Client: What is the target, and where does the nanobody sit?

Consultant: It is a cupin type-2 domain-containing protein from Methylobacterium, possibly just one domain. The site spans its N-terminal segment, a hydrophobic patch of strands and a nearby polar stretch. All structures and outcomes here are computed, not measured.

Client: These are the sequences, each numbered sequentially along its chain.

Target: MSGVIDVPGFRGTVIGTVGTMTIVRGTLHGELAAHVAETDELVVVLSGAIVVQVDGSCKNLQPGDCSVIPKGTEHRVSAADPSLVVIVAR

Starting nanobody: EVQLVESGGGLVQPGGSLRLSCAASGFTFSKRYMSWVRQAPGKGLEWVSYISKDGSTTNYADSVKGRFTISRDNSKNTLYLQMNSLRAEDTASYYCARGGYWSAFSGVWGQGTLVTVSS

Predicted starting complex, target first:
Amino acid sequence: MSGVIDVPGFRGTVIGTVGTMTIVRGTLHGELAAHVAETDELVVVLSGAIVVQVDGSCKNLQPGDCSVIPKGTEHRVSAADPSLVVIVAR
Amino acid sequence: EVQLVESGGGLVQPGGSLRLSCAASGFTFSKRYMSWVRQAPGKGLEWVSYISKDGSTTNYADSVKGRFTISRDNSKNTLYLQMNSLRAEDTASYYCARGGYWSAFSGVWGQGTLVTVSS
Repeated sequence: MSGVIDVPGFRGTVIGTVGTMTIVRGTLHGELAAHVAETDELVVVLSGAIVVQVDGSCKNLQPGDCSVIPKGTEHRVSAADPSLVVIVAR
Repeated sequence: EVQLVESGGGLVQPGGSLRLSCAASGFTFSKRYMSWVRQAPGKGLEWVSYISKDGSTTNYADSVKGRFTISRDNSKNTLYLQMNSLRAEDTASYYCARGGYWSAFSGVWGQGTLVTVSS
């Protein structure tokens, strides 16, 4: 059963699982609303560029970059132009 | 051991309202994000909404924003979805899911409750 995620700023699909981790591939085309990570989350940039905000700090990510968002951390991600990412989370 | 039991689905006319409930057991409900997901006939699973542990943070899919409201009562271990201004495209089986945004797709779901929006 494939899952579609269609939320403000992001559209993607579940492309698989590894153990208990869900793998999502999608396009970030705005700001994904802030939420608290229940486990460590991995965000990988495939194309474009994104900004990851964690506790007031910003990281700019380019294709090939990744960021680990620690468990319990409120975070948001955004892109000025449509950007392709993979998200791995539990 | 973990159980999620959805209820409140049914047949409703376009523009109508329904309130779904999900009774949770077998885990500490108040320490988990909860989600609603849905599956329209012959389609893939679509995430609908999540709510944080204490209910202070919510988020919604574009397709339902402004029409649906997620809520929870931690004293009753119950998750709710208020659905207003229902449309034919909201016809689906609705599932209560343990977890937030991403982990709702990990497969810990109830049996579902069917909502049919038809004149």

What touches what?

Consultant: In CDR3, Trp102 lies against the target's Ile5, Phe10, Val24, Leu32, Ile87 and Ala89. CDR1 and CDR2 meet target residues 34 to 38, and framework Leu45 and Trp47 pair with the target's backbone at Val4.

Client: What does Thr57Asn do?

Consultant: Thr57, in CDR2, only grazes the target's Ala34. Predicted binding is essentially unchanged. Asparagine makes the same glancing contact, probably too peripheral to matter, so threonine stays.

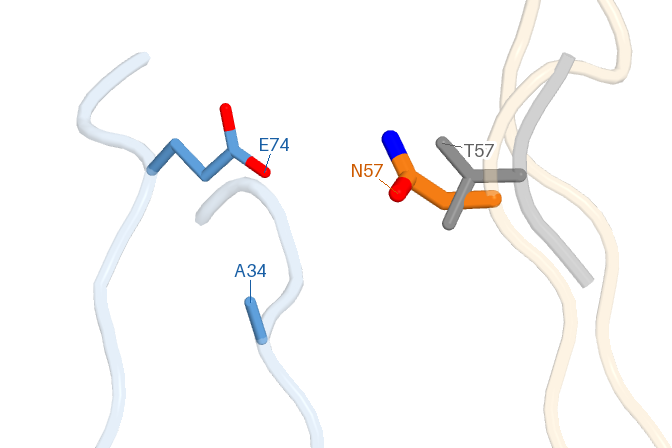
Thr57Asn near Ala34 and Glu74, with the old side chain gray, the new one orange and target residues blue. Dashes in these pictures mark polar contacts in a single prediction; the description keeps to bonds found in a majority of the models.

Client: And Tyr101Ile?

Consultant: Tyr101, in CDR3, rests on the target's Val7 and Leu32. The calculation favors the mutant, which becomes the working design. Isoleucine touches the target's Ile5 and Val7, and Trp102 gains a backbone hydrogen bond to target Thr22. The smaller side chain may let the loop settle differently.

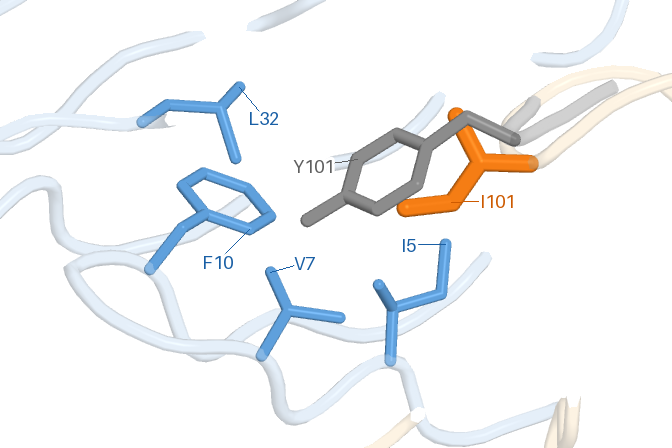
Tyr101Ile with the target's Ile5, Val7, Phe10 and Leu32.

Client: What about Tyr33Leu?

Consultant: Tyr33, in CDR1, hydrogen-bonds to the target's Val36 backbone, lies against its Glu38 and bonds to that residue through the main chain. This is a predicted loss. Leucine still touches Glu38, but both bonds go, as do backbone bonds from the binder's Gly100 and Trp102. Tyrosine probably steadies this pose.

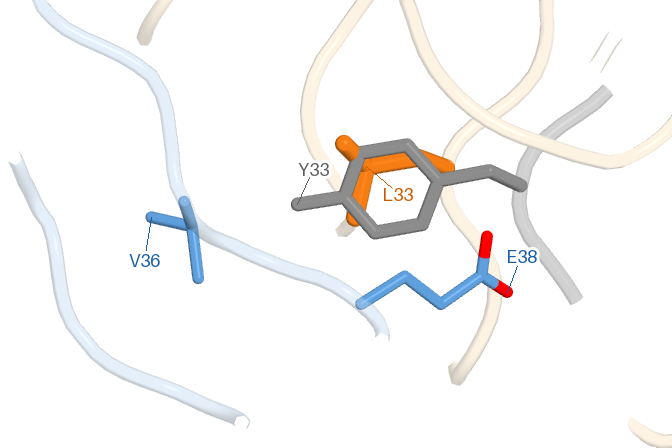
Tyr33Leu with the target's Val36 and Glu38.

Client: Suppose Tyr33Leu comes with Tyr50Trp and Lys53Arg?

Consultant: Tyr33 has those same contacts. In CDR2, Tyr50 now only brushes the target's His35, and Lys53 has no lasting partner. The mutant is expected to be a weaker binder. No reliable pose emerges, though Leu33, already unfavorable alone, may contribute.

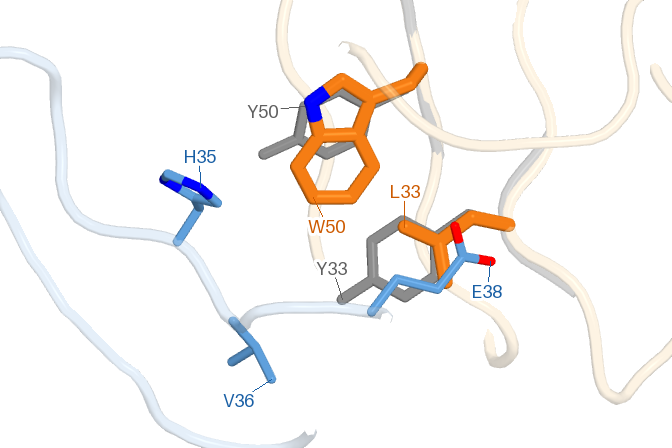
Tyr33Leu and Tyr50Trp, overlaid on the earlier pose, with target His35, Val36 and Glu38.

Client: How about Ile101Arg with Ser106Gln?

Consultant: Ile101 touches the target's Ile5 and Val7, while Ser106, also in CDR3, hydrogen-bonds to its Thr22. Predicted binding is improved, and both edits enter the working design. Arg101 lies against and hydrogen-bonds to target His35, and Gln106 covers target Val14, Thr17 and Thr22. The pose shifts: the binder's Leu45 adds a backbone bond to target Asp6, while its Arg32 salt bridge and Tyr33 hydrogen bonds disappear. The new seating may explain the gain, but neither edit can take sole credit.

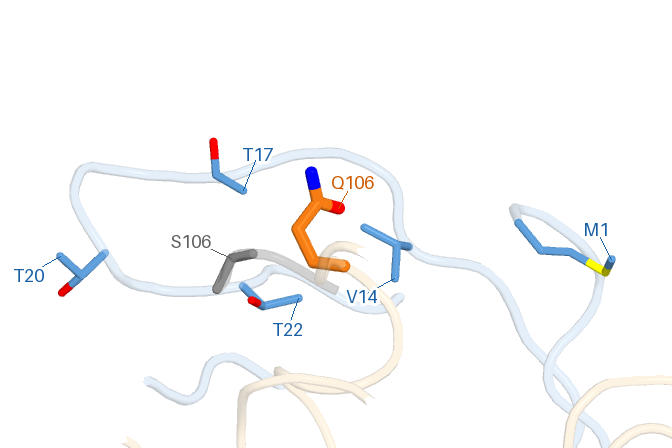
Ser106Gln with the target's Met1, Val14, Thr17, Thr20 and Thr22.

Client: What happens with Ser103Asp?

Consultant: Ser103, in CDR3, hydrogen-bonds to the backbone of the target's Arg90. The edit is strongly disfavored by the calculation, with no dependable pose. A negative charge may sit badly near the target's Glu38.

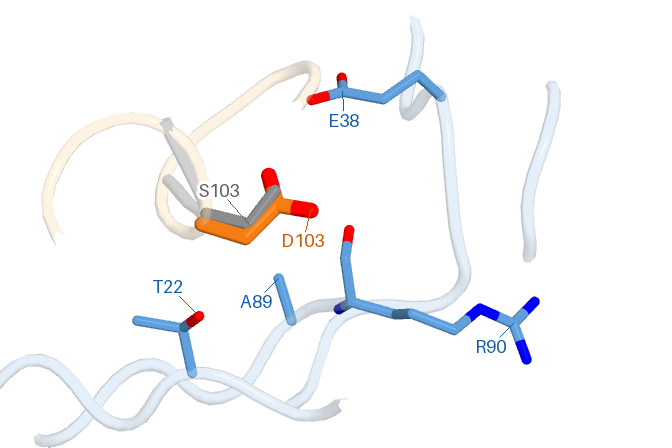
Ser103Asp, overlaid on the earlier pose, with target Thr22, Glu38, Ala89 and Arg90.

Client: And Arg101Asn with Ser103Gln?

Consultant: These residues bond to the target's His35 and Arg90 backbone, respectively. The pair brings a large predicted loss, and the pose is uncertain. Asparagine may be too short or glutamine too long, but the effects cannot be separated.

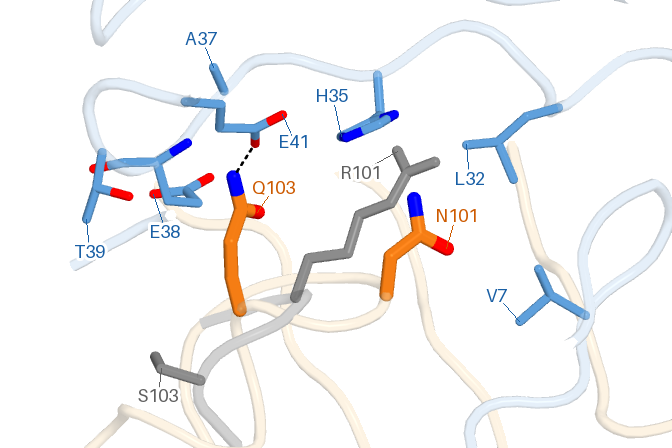
Arg101Asn and Ser103Gln with target residues including His35, Glu38 and Glu41.

Client: What does Gly100Ala do?

Consultant: Gly100, in CDR3, has no persistent target contact in this pose. Predicted binding is sharply reduced, with no trustworthy placement. Contacts do not explain this. The loop may need a backbone conformation accessible to glycine, or lack room for a methyl group.

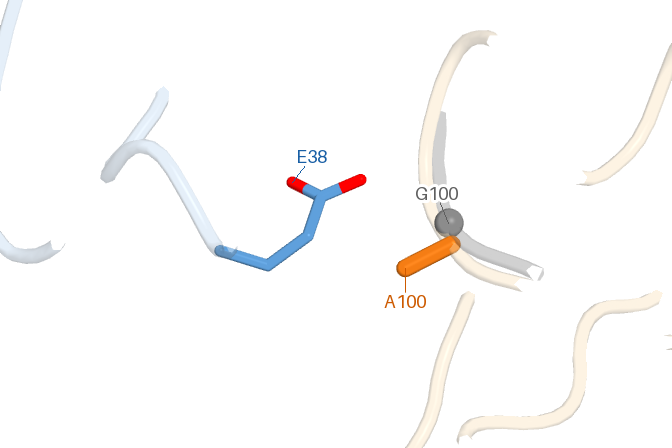
Gly100Ala, overlaid on the earlier pose, with the target's Glu38.

Client: And Arg101Lys?

Consultant: Arg101 both rests on and hydrogen-bonds to the target's His35. The calculation disfavors lysine. It still touches His35 and gains a main-chain bond to target Glu38, but loses the histidine hydrogen bond. Arginine's broad guanidinium group seems to offer more than charge alone.

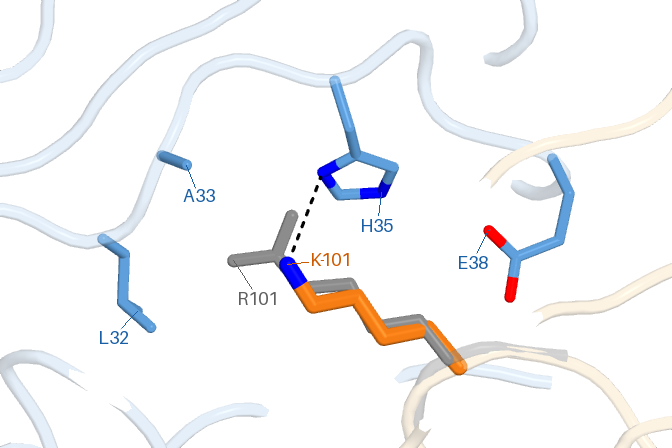
Arg101Lys with the target's Leu32, Ala33, His35 and Glu38.

Client: What about Tyr33Phe, Tyr50Ile and Ser103Leu?

Consultant: Tyr33 touches the target's Glu38, Tyr50 touches its His35 and Glu38 and bonds to its Val36 backbone, and Ser103 bonds to its Arg90 backbone. This mutant is expected to be a much weaker binder and has no clear pose. Each edit removes a hydroxyl, so lost polar contacts are a plausible cause.

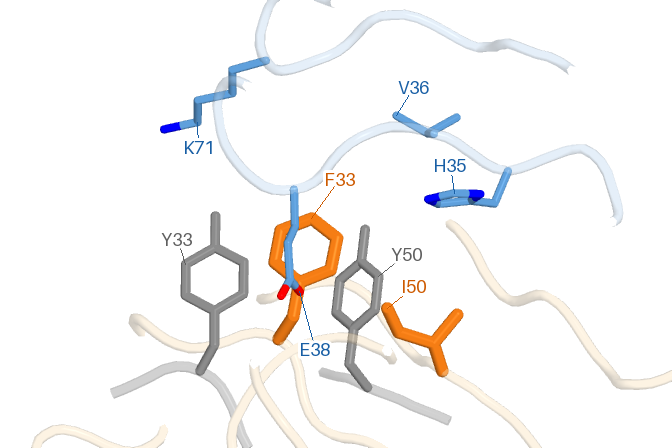
Tyr50Ile and Tyr33Phe with the target's His35, Val36, Glu38 and Lys71.

Client: And Tyr33Trp, Tyr50Lys and Gln106Ser?

Consultant: The tyrosines have the contacts just described, and Gln106 lies across the target's Val14, Thr17 and Thr22. The result is a large predicted gain, making this the working design. Lys50 keeps the tyrosine's contacts, adding a hydrogen bond to target His35 and a salt bridge to target Glu38. Trp33 rests on Glu38, and the restored Ser106 bonds to Thr22 again. Better polar pairing probably helps, though no edit is isolated.

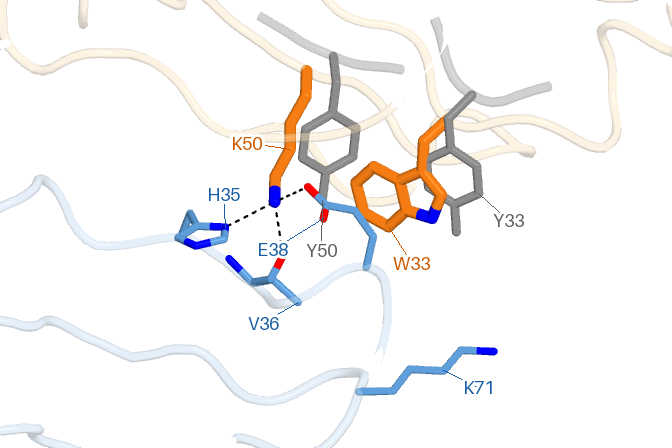
Tyr50Lys and Tyr33Trp with the target's His35, Val36, Glu38 and Lys71.

Client: How do Lys50Tyr, Arg101Tyr and Ser103Pro fare?

Consultant: Lys50 engages the target's His35, Val36 and Glu38. Arg101 now touches His35 and bonds to Glu38 through its backbone, while Ser103 skims target Thr22, Ala89 and Arg90. Predicted binding is greatly reduced, leaving no reliable pose. Removing both positive charges near Glu38 could be responsible, as could proline constraining the loop.

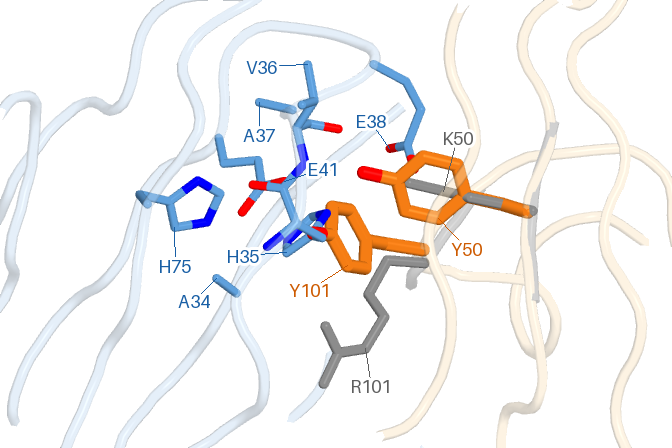
Arg101Tyr and Lys50Tyr, overlaid on the earlier pose, with target residues including His35, Val36 and Glu38.

Client: And Ser103Thr?

Consultant: Ser103 has only those light contacts. Predicted binding stays about level, so serine remains. Threonine sits more firmly on the target's Ala89 and Arg90, suggesting that another small, neutral hydroxyl side chain fits without adding much.

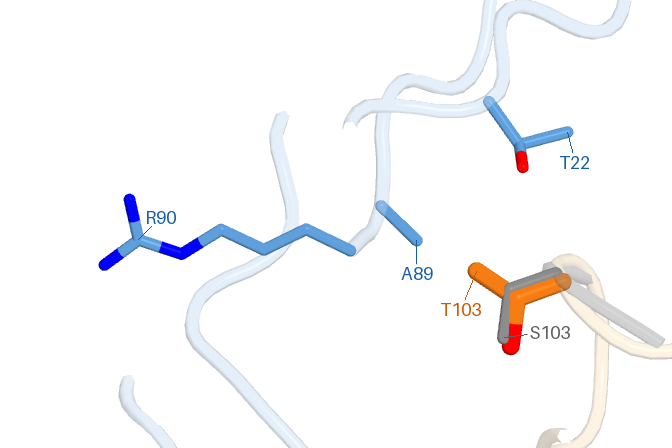
Ser103Thr with the target's Thr22, Ala89 and Arg90.

Client: What about Gly100Asn, Arg101Val and Phe105Ile?

Consultant: In CDR3, Gly100 grazes the target's Glu38, Arg101 engages its His35 and Glu38, and Phe105 rests on its Ile5. The calculation strongly disfavors the combination and gives no firm pose. Losing glycine might suffice, given the alanine result, but all three edits could contribute.

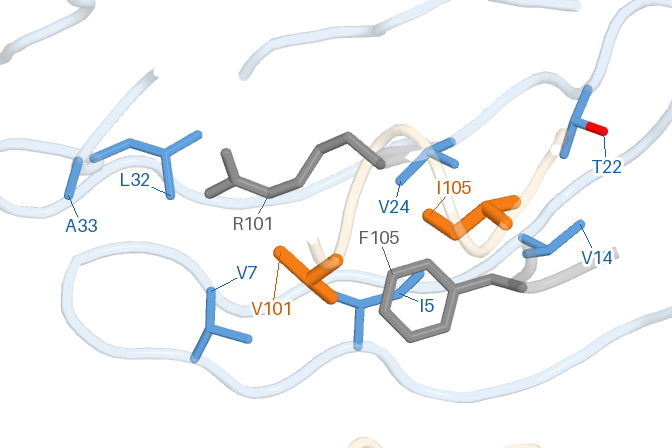
Arg101Val and Phe105Ile with target residues including Ile5, Val7 and Leu32.

Client: And Trp33Ser with Lys50Tyr?

Consultant: Both old side chains touch the target's Glu38, with Lys50 supplying the salt bridge and bonds to target His35 and Val36. Predicted binding is about unchanged, and the working design stands. Ser33 has no steady contact and Tyr50 merely touches Glu38, but the binder's Asn59 gains a hydrogen bond to it. That may compensate, and the salt bridge appears dispensable in this combination.

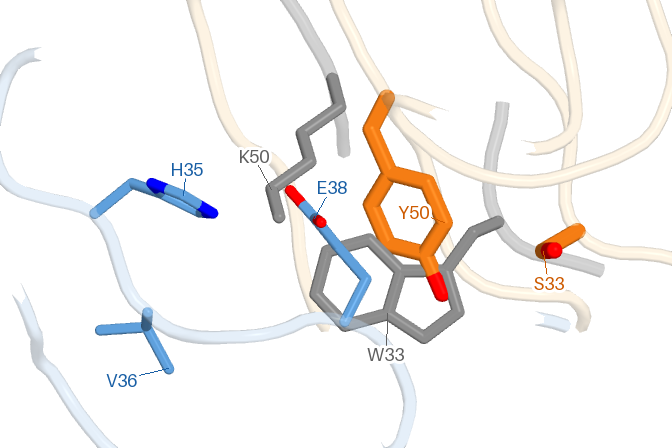
Lys50Tyr and Trp33Ser with the target's His35, Val36 and Glu38.

Client: What does Ser106Leu do?

Consultant: Ser106 touches the target's Val14 and Thr22, hydrogen-bonding to the latter. A much weaker binder is expected. Leucine touches target Thr17 and Thr22 but cannot form that bond. Since an earlier working design accommodates glutamine, polarity or shape probably matters more than size alone.

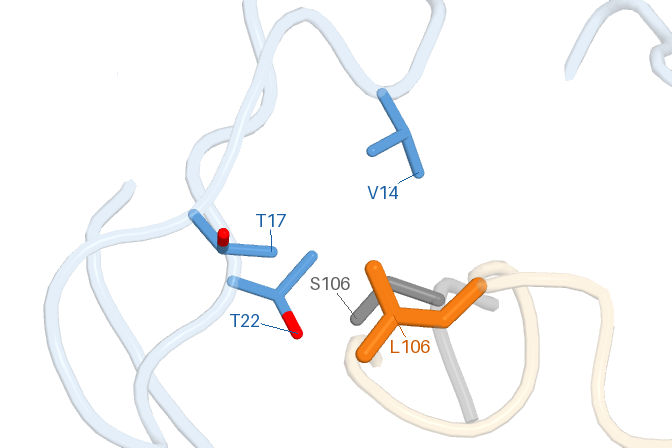
Ser106Leu with the target's Val14, Thr17 and Thr22.

Client: And Lys50Arg with Thr57Lys?

Consultant: Lys50 bonds to the target's His35, Val36 and Glu38, and Thr57 now rests on Val36. Together they give a predicted loss. Arg50 retains the hydrogen bonds and salt bridge, but Lys57 finds no steady partner, and the binder's Asn59 loses its hold on His35 and Val36. The longer side chains may disturb this edge.

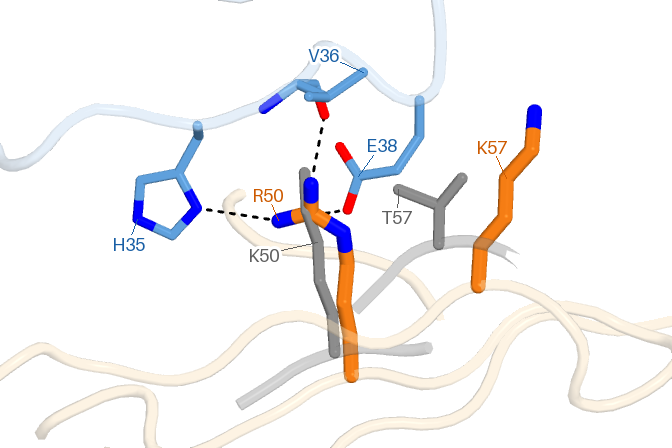
Lys50Arg and Thr57Lys with the target's His35, Val36 and Glu38.

Client: How about Phe105Tyr?

Consultant: Phe105 rests on the target's Ile5. Tyrosine is favored by the calculation and joins the working design. Its ring keeps the same contact, with no new hydrogen bond, so the contacts leave the gain unexplained.

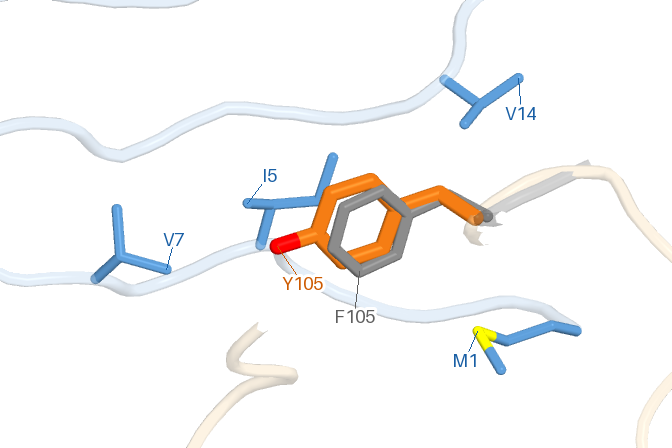
Phe105Tyr with the target's Met1, Ile5, Val7 and Val14.

Client: And Lys50Tyr, Thr57Tyr and Tyr105Asn?

Consultant: Lys50 engages the target's His35, Val36 and Glu38, Thr57 touches its Val36, and Tyr105 its Ile5. Predicted binding is severely reduced, without a credible pose. Tyr50 is tolerated in other combinations, so bulk at 57 or losing the ring at 105 may matter more.

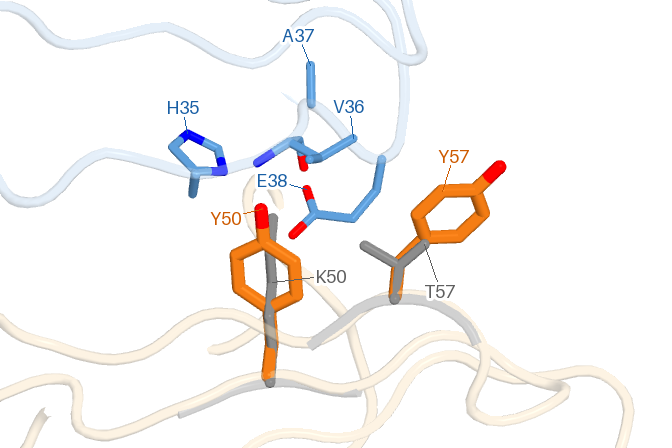
Lys50Tyr and Thr57Tyr, overlaid on the earlier pose, with target His35, Val36, Ala37 and Glu38.

Client: Which design is best overall?

Consultant: The one carrying Tyr33Trp, Tyr50Lys, Tyr101Arg and Phe105Tyr relative to the start. It is expected to be a much stronger binder, and its predicted interface is confident.

Final nanobody: EVQLVESGGGLVQPGGSLRLSCAASGFTFSKRWMSWVRQAPGKGLEWVSKISKDGSTTNYADSVKGRFTISRDNSKNTLYLQMNSLRAEDTASYYCARGGRWSAYSGVWGQGTLVTVSS

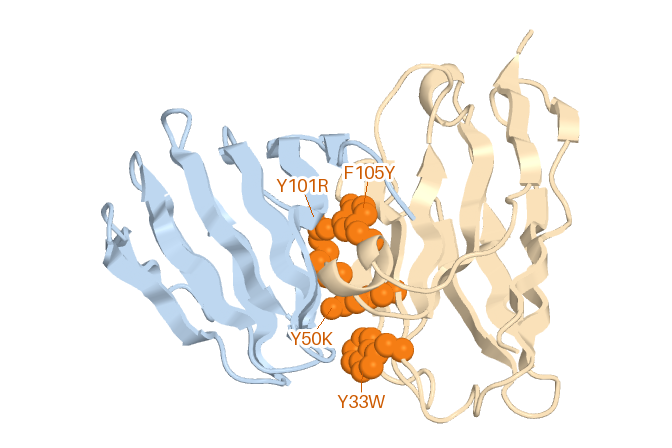
The final complex, target pale blue and binder pale orange, with side chains that differ from the start as orange spheres.

Client: So what does this target want?

Consultant: The predicted interface rests on Trp102, never edited here, filling the target's hydrophobic patch, and on framework residues, especially Leu45, holding its N-terminal segment. The predictions favor an aromatic ring at binder position 105, preferably tyrosine, over target Ile5. Around target His35, Val36 and Glu38, they favor hydrogen-bond donors: Arg101, Asn59 and Lys50 alongside Trp33, although Tyr50 with Ser33 does about as well.

They also favor glycine at 100, serine or threonine at 103, and a polar side chain such as serine at 106, facing target Thr22. They argue against even alanine at 100, aspartate at 103, leucine at 106 and lysine in place of Arg101. Leucine at 33 looks unfavorable in the earlier pose, and large side chains at 57 are suspect, though seen only alongside other edits.